Engineer: The surface this antibody Fv covers is a patch of helices, loops and strands on an ACT domain-containing protein from Alphaproteobacteria.

The target sequence is: MPRSRVHPAPSARVFCFSVQADADPGVMPRVLELFAKRNLVPDRWVSDVTGTTRRELSIDLQVAGLTPETSAYIARCLRQICGVTTVLTSEKGWGRPAERTER

The starting binder is: VH: EVQLVQSGAEVKKPGASVKVSCKASGYTLTFYWIHWVRQAPGQGLEWIGYILPLLSYTTYRRKFQGRVTMTADTSTSTVYMELSSLRSEDTAVYYCARGNRYTIGLAYWGQGTLVTVSS VL: DVQVTQSPSSLSASVGDRVTITCRSSQSLLDLLGDNGLSWYLHKPGKAPQLLIYEASNRASGVPDRFSGSGSGTDFTLTISSLQPEDFATYYCQQQEDTPNTFGQGTKVEIK

This is the structural model for those sequences.
């Protein structure tokens, strides 16, 4: 639903998700599918695999322009993914502006 | 204005490959998932898969796994779908499509590309 | 895979008739936010599909208000309140709750 042009603004709310998981090849695809459903692309995605005996996957996500309700939904869905052990959420005061048009 | 413009019709022999292009304009390609859907003559719409251009991440319907490859060229704002080992049942109109952010549903469609596979 | 099945496969109707098409999903399409991952499309030969209804009940931009969608979970309905000549087309539902994002088999609406 496009309606107008939107320029980036530094005041857009940015929701951050810190995902800790087993280094299982299925985890990242399941995370991405949550975003595909809503036609979303995270503004930032940083992942690392660490550890020597027990390999751990860490995914840090940032998404601008979510409502608190949508952010909570995403967090609940992330916590239910097989292999995810912890999801921490926080909020930043800047990032990509919320889209006000038809998108 | 958001537009998806596809390459022209193709005629292929069985066993060949086809690569259909979908050029995006009016938005930044990397921020949206692009879906591919086809319709064979007398049949319904069939979802093939999608690509996230930013990460070159793809998911394909199982029946196409191993024969389909989706790619993106962000410098030309174009996505591609290549289907190999063509069979007569691959004769169809192929569409690229994109949804709106935060919504479910494919709001923008390319005009379609007819691929005919005949011997 | 999630299957969606439309009924009827085809129908004939007159201009002004009320038309109802149903879509049944093999699994619930309702998410934790209360949105249903179900869309309806209109498709005419030689044209790209046109999104009519998204998230089960929301009309897409520019779609006339004679089109409405309803239902939740597994059972969904597209209603055309007063059929117009331009509504001769094939209608599809699609689920996007899970991959593959499957379509129904289609319902062909013929104007008498």
């Amino acid at each position: 639903m496009p309606r107008s042009r939107v320029h980036p603004a530094p005041s857009a709310r940015v929701f951050c998700f810190s995902v800790q998981a087993d280094a299982d090849p299925g985890v990242m695809p399941r995370v991405l599918e949550l975003f595909a459903k809503r036609n979303l692309v995270p503004d930032r995605w940083v992942s690392d695999v660490t550890g020597t005996t027990r390999r751990e996957l860490s995914i840090d996500l940032q998404v601008a322009g979510l409502t608190p309700e949508t952010s909570a939904y995403i967090a609940r869905c992330l916590r239910q993914i097989c292999g995810v052990t912890t999801v921490l959420t926080s909020e930043k005061g800047w990032g990509r502006p919320a889209e006000r048009t038809e998108r | 204005e958001v537009q998806l413009v596809q390459s022209g019709a193709e005629v292929k022999k069985p066993g060949a490959s086809v690569k259909v292009s979908c050029k995006a304009s009016g938005y930044t390609l990397t921020f949206y998932w692009i879906h591919w859907v086809r319709q064979a003559p007398g049949q319904g719409l069939e979802w093939i898969g999608y690509i996230l251009p930013l990460l070159s991440y793809t998911t394909y319907r199982r029946k196409f796994q191993g024969r389909v490859t989706m790619t993106a060229d962000t410098s030309t704002s174009t996505v591609y779908m290549e289907l190999s080992s063509l069979r007569s049942e691959d004769t169809a109109v192929y569409y690229c499509a994109r949804g709106n952010r935060y919504t479910i549903g494919l709001a923008y469609w390319g005009q379609g590309t007819l691929v005919t596979v005949s011997s | 895979d999630v299957q969606v099945t439309q009924s009827p496969s085809s129908l004939s109707a007159s201009v002004g008739d009320r038309v109802t098409i149903t879509c049944r999903s093999s699994q619930s399409l309702l998410d934790l936010l209360g949105d249903n991952g179900l869309s309806w499309y209109l498709h005419k030969p030689g044209k790209a599909p046109q999104l009519l209804i998204y998230e089960a009940s929301n009309r897409a931009s520019g779609v006339p208000d004679r089109f409405s969608g309803s239902g939740s979970g597994t059972d969904f309905t597209l209603t055309i309140s007063s059929l117009q000549p331009e509504d001769f087309a094939t209608y599809y539902c699609q689920q996007q709750e899970d991959t593959p994002n499957t379509f129904g088999q289609g319902t062909k609406v013929e104007i008498k």

Analyst: The structures and binding effects are all computed, not measured, and may be mistaken. Numbering is sequential along each chain. Binder residues carry VH or VL; the rest belong to the target.

Engineer: Does the mutant with VH Arg101 to Ile and VL Leu33 to Asn improve binding?

Analyst: No, a regression is predicted. VH Arg101 originally rests on Leu40, near the like-charged Arg96, and VL Leu33 on Thr70 and Tyr73. The mutant has no reliable pose to explain the decline.

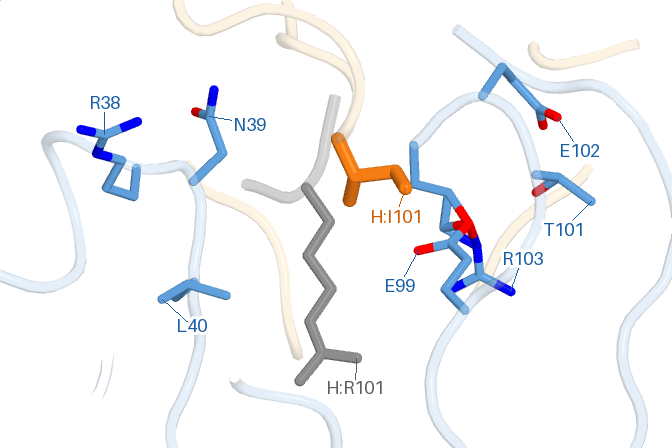
VH Arg101 (gray) to Ile (orange), overlaid on the earlier pose, with target Arg38, Asn39 and Leu40 in blue. In every panel, a dashed line is a polar contact in that particular model; the description keeps to bonds found in a majority of the models.

Engineer: Would VH Trp33 to Leu with VH Gly99 to Asn make a stronger or weaker binder?

Analyst: Weaker, by prediction. VH Trp33 covers Leu32, Ala36 and Asn39 and hydrogen-bonds to the Leu40 backbone, while VH Gly99 grazes Asn39. Leucine's side chain cannot make that bond, which may matter, but the new contacts are uncertain.

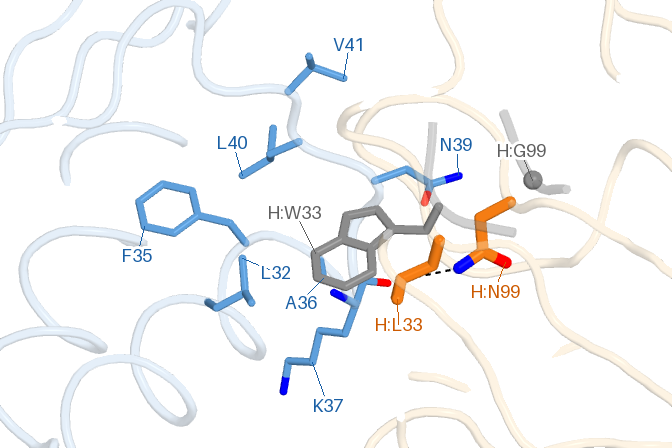
VH Trp33 to Leu and VH Gly99 to Asn, with target Leu32, Ala36, Asn39 and Leu40.

Engineer: Before I order VH Ile104 to Leu with VL Gln96 to Tyr, does it hurt binding?

Analyst: Yes, predicted binding suffers. VH Ile104 lies against Arg38, and VL Gln96 brushes Lys37. The mutant cannot be placed confidently, so the cause stays open.

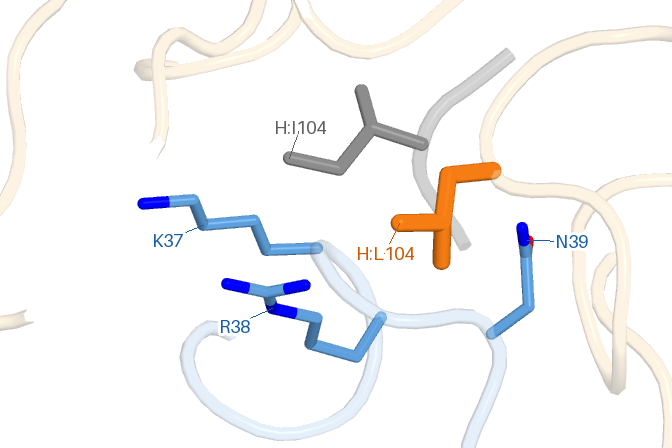
VH Ile104 to Leu, overlaid on the earlier pose, with target Lys37, Arg38 and Asn39.

Engineer: How do VH Leu54 to Trp and VH Thr103 to Ser affect recognition?

Analyst: Modelled recognition suffers. VH Leu54 just reaches Val41 and Pro42, and the VH Thr103 backbone hydrogen-bonds to Asn39. Without a dependable new pose, contacts offer no explanation.

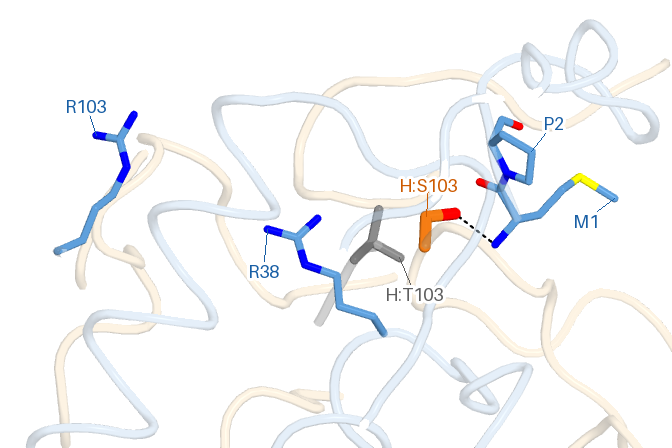
VH Thr103 to Ser, with target Arg38 and Arg103.

Engineer: Would one anticipate weaker binding from VH Leu55 to Val with VH Tyr102 to Trp?

Analyst: Yes, weaker binding is expected. VH Leu55 meets Leu32. VH Tyr102 sits against Leu40 and Leu66 and hydrogen-bonds to the Arg38 and Ala64 backbones. Tryptophan might be too bulky there, though its placement is unresolved.

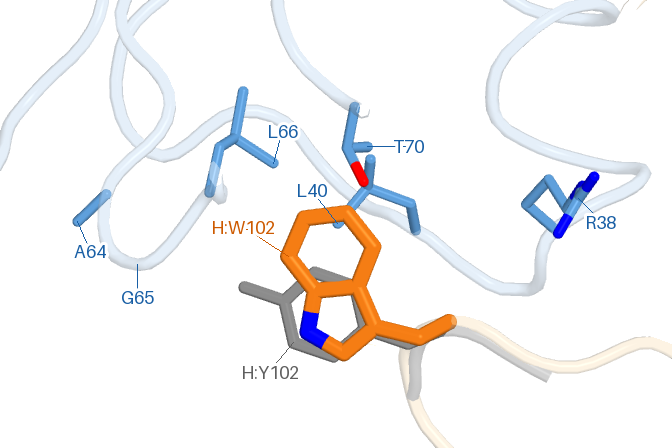
VH Tyr102 to Trp, with target Arg38, Leu40, Ala64 and Leu66.

Engineer: Up, down or flat for VH Asn100 to Gln with VH Arg101 to Tyr?

Analyst: Down, as computed. VH Asn100 skims Arg38 and Asn39, beside the contact between VH Arg101 and Leu40. No trustworthy pose shows what the replacements do.

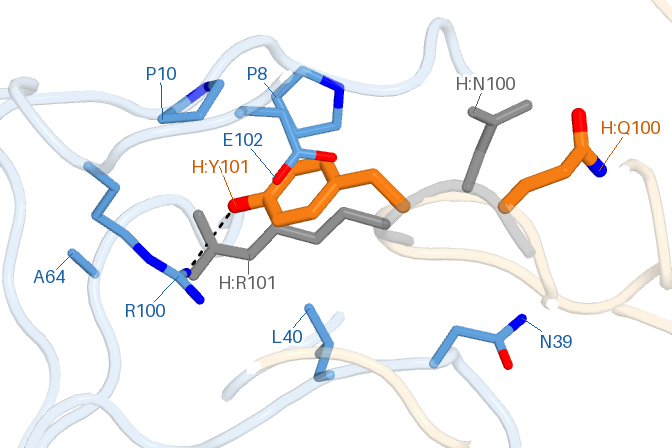
VH Asn100 to Gln and VH Arg101 to Tyr, with target Asn39, Leu40 and Ala64.

Engineer: Is VH Tyr57 to Phe with VH Ile104 to Phe an improvement?

Analyst: No, a predicted regression, so the start remains the running best. The pair removes a hydroxyl from the ring against Pro29 and Leu32 and adds a ring beside Arg38. The resulting pose is too uncertain to interpret.

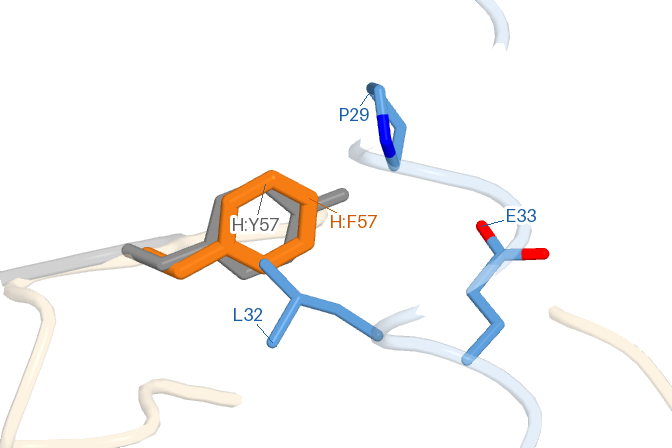
VH Tyr57 to Phe, overlaid on the earlier pose, with target Pro29, Leu32 and Glu33.

Engineer: Stronger or weaker with VH Ile104 to Tyr and VL Leu32 to Asp?

Analyst: Far stronger in the prediction, making this the running best. In CDR-H3, VH Tyr104 lies against Lys37 as well as Arg38. In CDR-L1, VL Asp32 keeps the leucine's contact with Tyr73. Elsewhere, VH Leu54 settles onto Val41 and VL Glu97 onto Lys37, while VH Leu55 leaves Leu32. Added negative charge may suit this basic surface, but neither mutation can be credited alone.

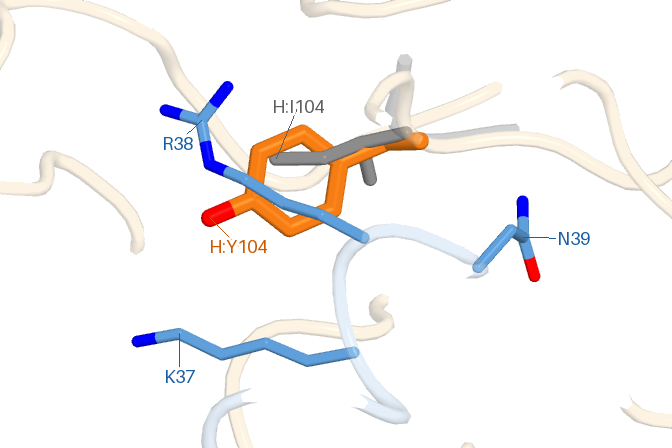
VH Ile104 to Tyr, with target Lys37, Arg38 and Asn39.

Engineer: Before I order VH Asn100 to Gln with VL Asp35 to Leu, does it hurt?

Analyst: Yes, predicted binding suffers badly. VH Gln100 stays at the fringe of Arg38 and Asn39. VL Leu35 loses the aspartate's salt bridge and scarcely reaches Arg38, and VH Arg101 loses a hydrogen bond to the Ala64 backbone. Depriving Arg38 of a countercharge is a plausible cause.

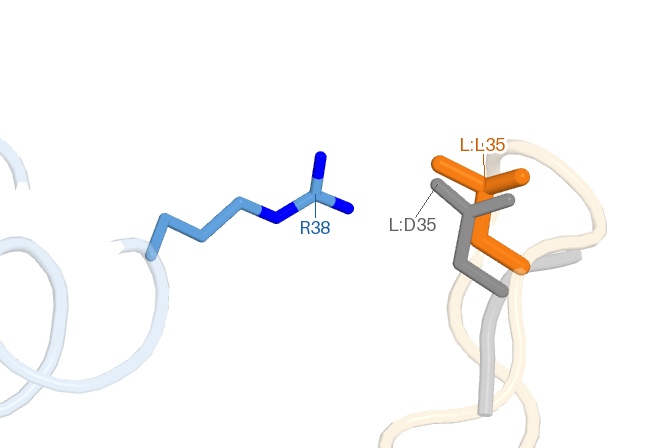
VL Asp35 to Leu, with target Arg38.

Engineer: What happens to recognition with VH Tyr57 to Thr and VL Leu33 to Gly?

Analyst: It is predicted to suffer greatly. In the running best, VH Tyr57 covers Leu32, and VL Leu33 covers Glu69, Thr70 and Tyr73. Shrinking both probably strips packing from the helices, though no reliable pose confirms it.

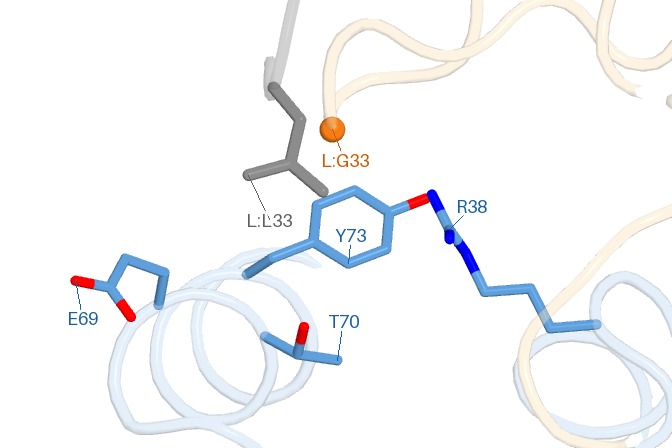
VL Leu33 to Gly, with target Glu69, Thr70 and Tyr73.

Engineer: Would one anticipate weaker binding from VH Tyr102 to Asp with VH Thr103 to Glu?

Analyst: No, better binding is expected, and both carry forward. VH Asp102 still touches Leu40 and Thr70 and adds a salt bridge to Arg38. VH Glu103 gains contact with Arg3 and a salt bridge to target Arg103. Backbone hydrogen bonds to Arg38 and Asn39 persist, though VH Arg101 loses a salt bridge to Asp43. Together, the acids seem to suit these arginine-rich surroundings.

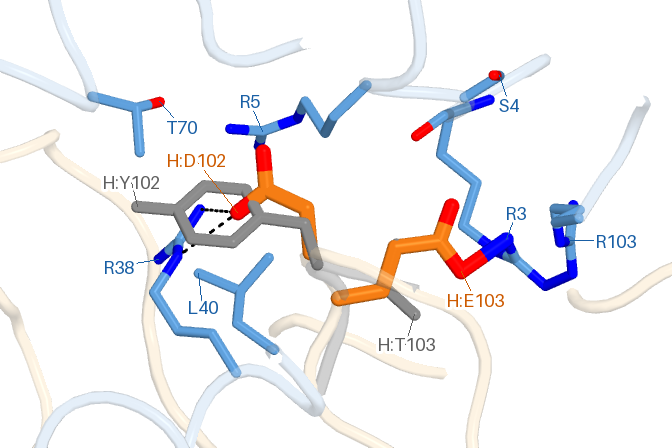
VH Tyr102 to Asp and VH Thr103 to Glu, with the old binder overlaid on the new pose, near target Arg3, Arg38 and Arg103.

Engineer: Up, down or flat for VH Tyr32 to Leu with VH Gly105 to Glu?

Analyst: Sharply down, as modelled. VH Tyr32 only grazes Val41 and Arg103, while the VH Gly105 backbone hydrogen-bonds to Asn39. Neither replacement holds a consistent contact, and the binder shifts. Perhaps the loop needs glycine's small size or flexibility.

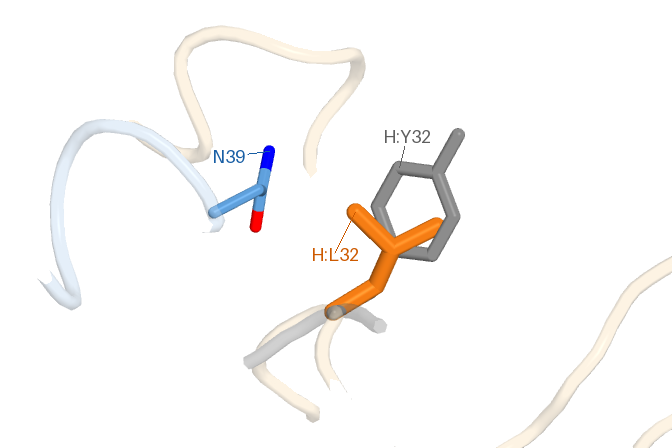
VH Tyr32 to Leu, with the old binder overlaid on the new pose, and target Asn39.

Engineer: Does VH Phe31 to Lys with VH Leu54 to Tyr improve binding?

Analyst: Yes, a predicted improvement, and the new running best. Both old side chains make only glancing contact around Val41. Now VH Lys31 in CDR-H1 forms a salt bridge with Asp43. VH Tyr54 in CDR-H2 lies against Val41 and Trp45 and hydrogen-bonds to the Trp45 backbone, and VH Leu55 also meets Trp45. The pair appears to match this strand's mix of charged, hydrophobic and backbone groups.

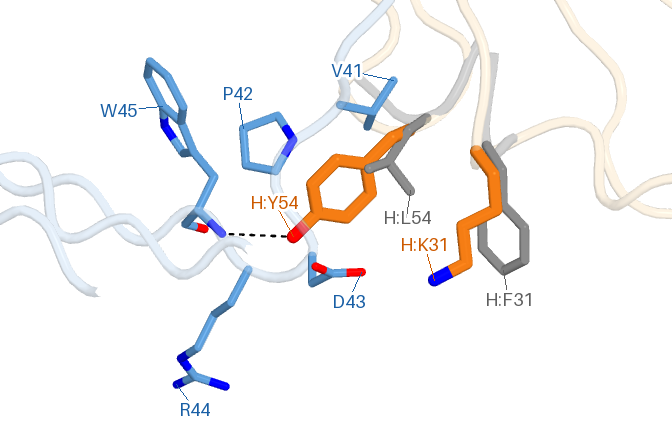
VH Phe31 to Lys and VH Leu54 to Tyr, with target Val41, Asp43 and Trp45.

Engineer: Stronger or weaker with VH Tyr54 to Gly and VL Leu33 to Val?

Analyst: Weaker, by prediction. VH Gly54 gives up the tyrosine's contacts, and VH Leu55 leaves Trp45. VL Val33 keeps Glu69 and Tyr73 but trades Thr70 for Arg3. New salt bridges elsewhere, to Arg5 and Arg76, apparently fail to compensate.

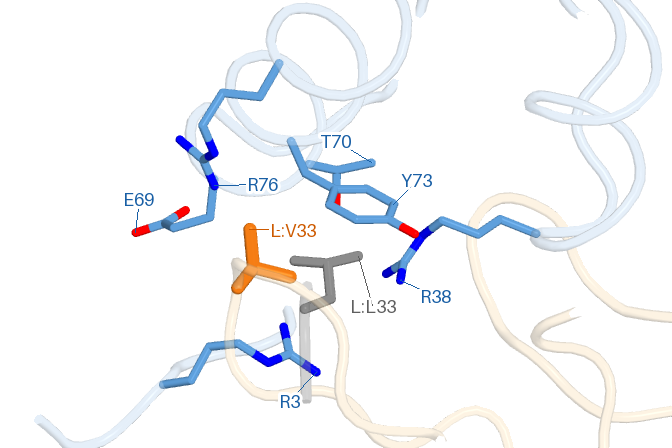
VL Leu33 to Val, with target Arg3, Glu69, Thr70 and Tyr73.

Engineer: Before I order VH Tyr104 to Val with VL Glu97 to Asp, does it hurt?

Analyst: No, it is predicted to be essentially neutral, so the running best stands. VH Val104 loses the ring's packing against Lys37 and Arg38, and VL Asp97 keeps only the salt bridge to Lys37. VH Arg101 gains bonds to Asp43 and the Val41 backbone, possibly offsetting the losses.

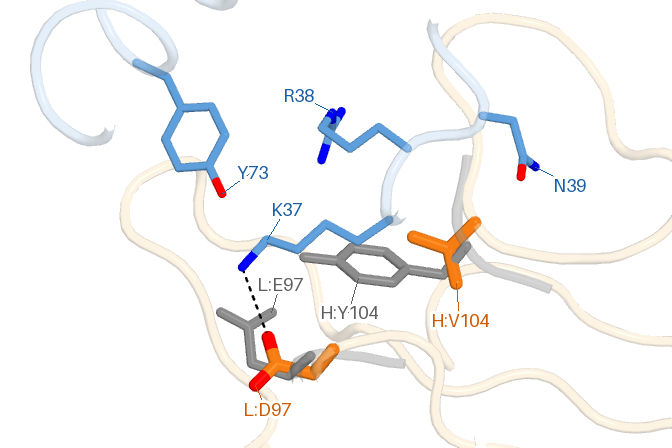
VH Tyr104 to Val and VL Glu97 to Asp, with target Lys37, Arg38 and Asn39.

Engineer: How do VH Lys31 to Arg and VH Asp102 to Gly affect recognition?

Analyst: Modelled recognition looks much the same, and neither is kept. VH Arg31 retains the Asp43 salt bridge and adds hydrogen bonds to the Val41 and Pro42 backbones. VH Gly102 loses the Arg38 salt bridge and the Leu40 contact, but its backbone still holds Arg38. Gains and losses may cancel.

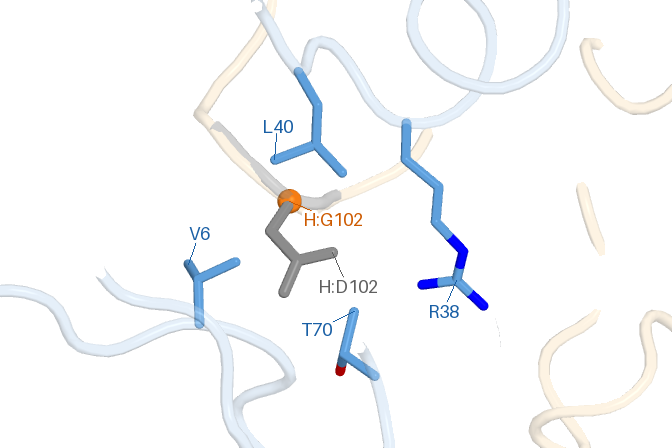
VH Asp102 to Gly, with target Arg38, Leu40 and Thr70.

Engineer: Would one anticipate weaker binding from VH Asp102 to Thr with VH Tyr104 to Phe?

Analyst: No, comparable binding is expected, leaving the running best unchanged. VH Thr102 keeps the backbone bond to Arg38 without the salt bridge or Leu40 contact. VH Phe104 still covers Lys37 and Arg38. Both the carboxylate and the tyrosine hydroxyl seem dispensable here.

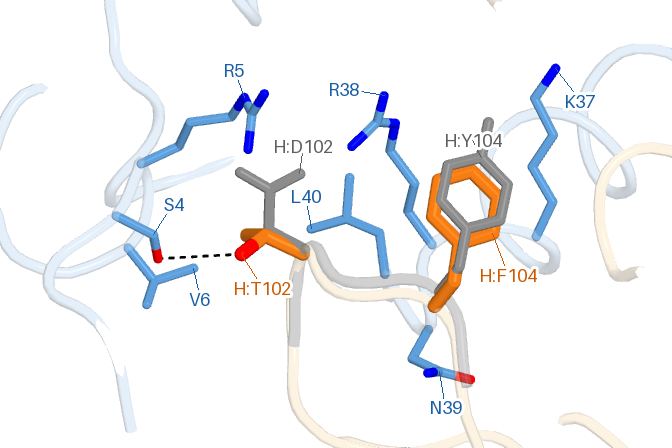
VH Asp102 to Thr and VH Tyr104 to Phe, with target Lys37, Arg38 and Leu40.

Engineer: Which design ranks highest overall?

Analyst: The one combining VH Phe31 to Lys, VH Leu54 to Tyr, VH Tyr102 to Asp, VH Thr103 to Glu, VH Ile104 to Tyr and VL Leu32 to Asp. It has a confidently modelled interface and far better predicted binding than the start.

Its sequence is: VH: EVQLVQSGAEVKKPGASVKVSCKASGYTLTKYWIHWVRQAPGQGLEWIGYILPYLSYTTYRRKFQGRVTMTADTSTSTVYMELSSLRSEDTAVYYCARGNRDEYGLAYWGQGTLVTVSS VL: DVQVTQSPSSLSASVGDRVTITCRSSQSLLDDLGDNGLSWYLHKPGKAPQLLIYEASNRASGVPDRFSGSGSGTDFTLTISSLQPEDFATYYCQQQEDTPNTFGQGTKVEIK

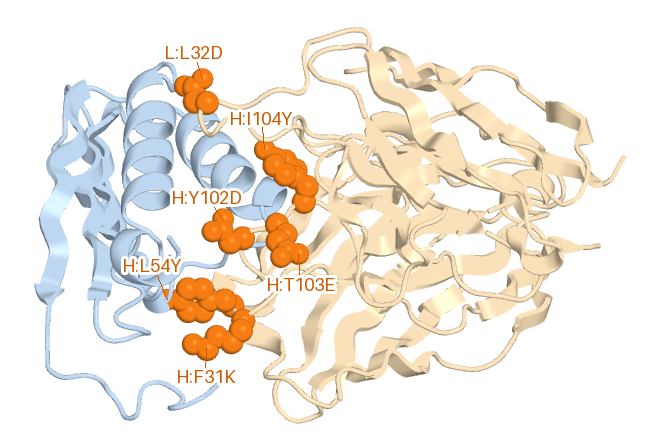
The final complex, with the target pale blue, the binder pale orange and side chains that differ from the start as orange spheres.

Engineer: What does this target want from a binder?

Analyst: The predictions favor acids around its basic helix: VL Asp31 and VL Asp35 at Arg38, and Glu or Asp at VL 97 for Lys37. CDR-H3 holds Arg38 and Asn39 through its backbone. The acidic pair at VH 102 and 103 ranks well, although VH 102 also tolerates Gly or Thr, and VH 104 accepts Tyr, Phe or Val in the improved designs.

Along the strand, they favor Lys or Arg at VH 31 for Asp43, with Tyr at VH 54 for Val41 and Trp45. VH Trp33, VH Tyr57 and VL Leu33 supply bulky packing against the helices.

Because the mutations come in pairs, each position's share is inferred. On that basis, the predictions argue against shrinking those packing residues, making VL Asp35 hydrophobic, or putting a large charged side chain at VH Gly105.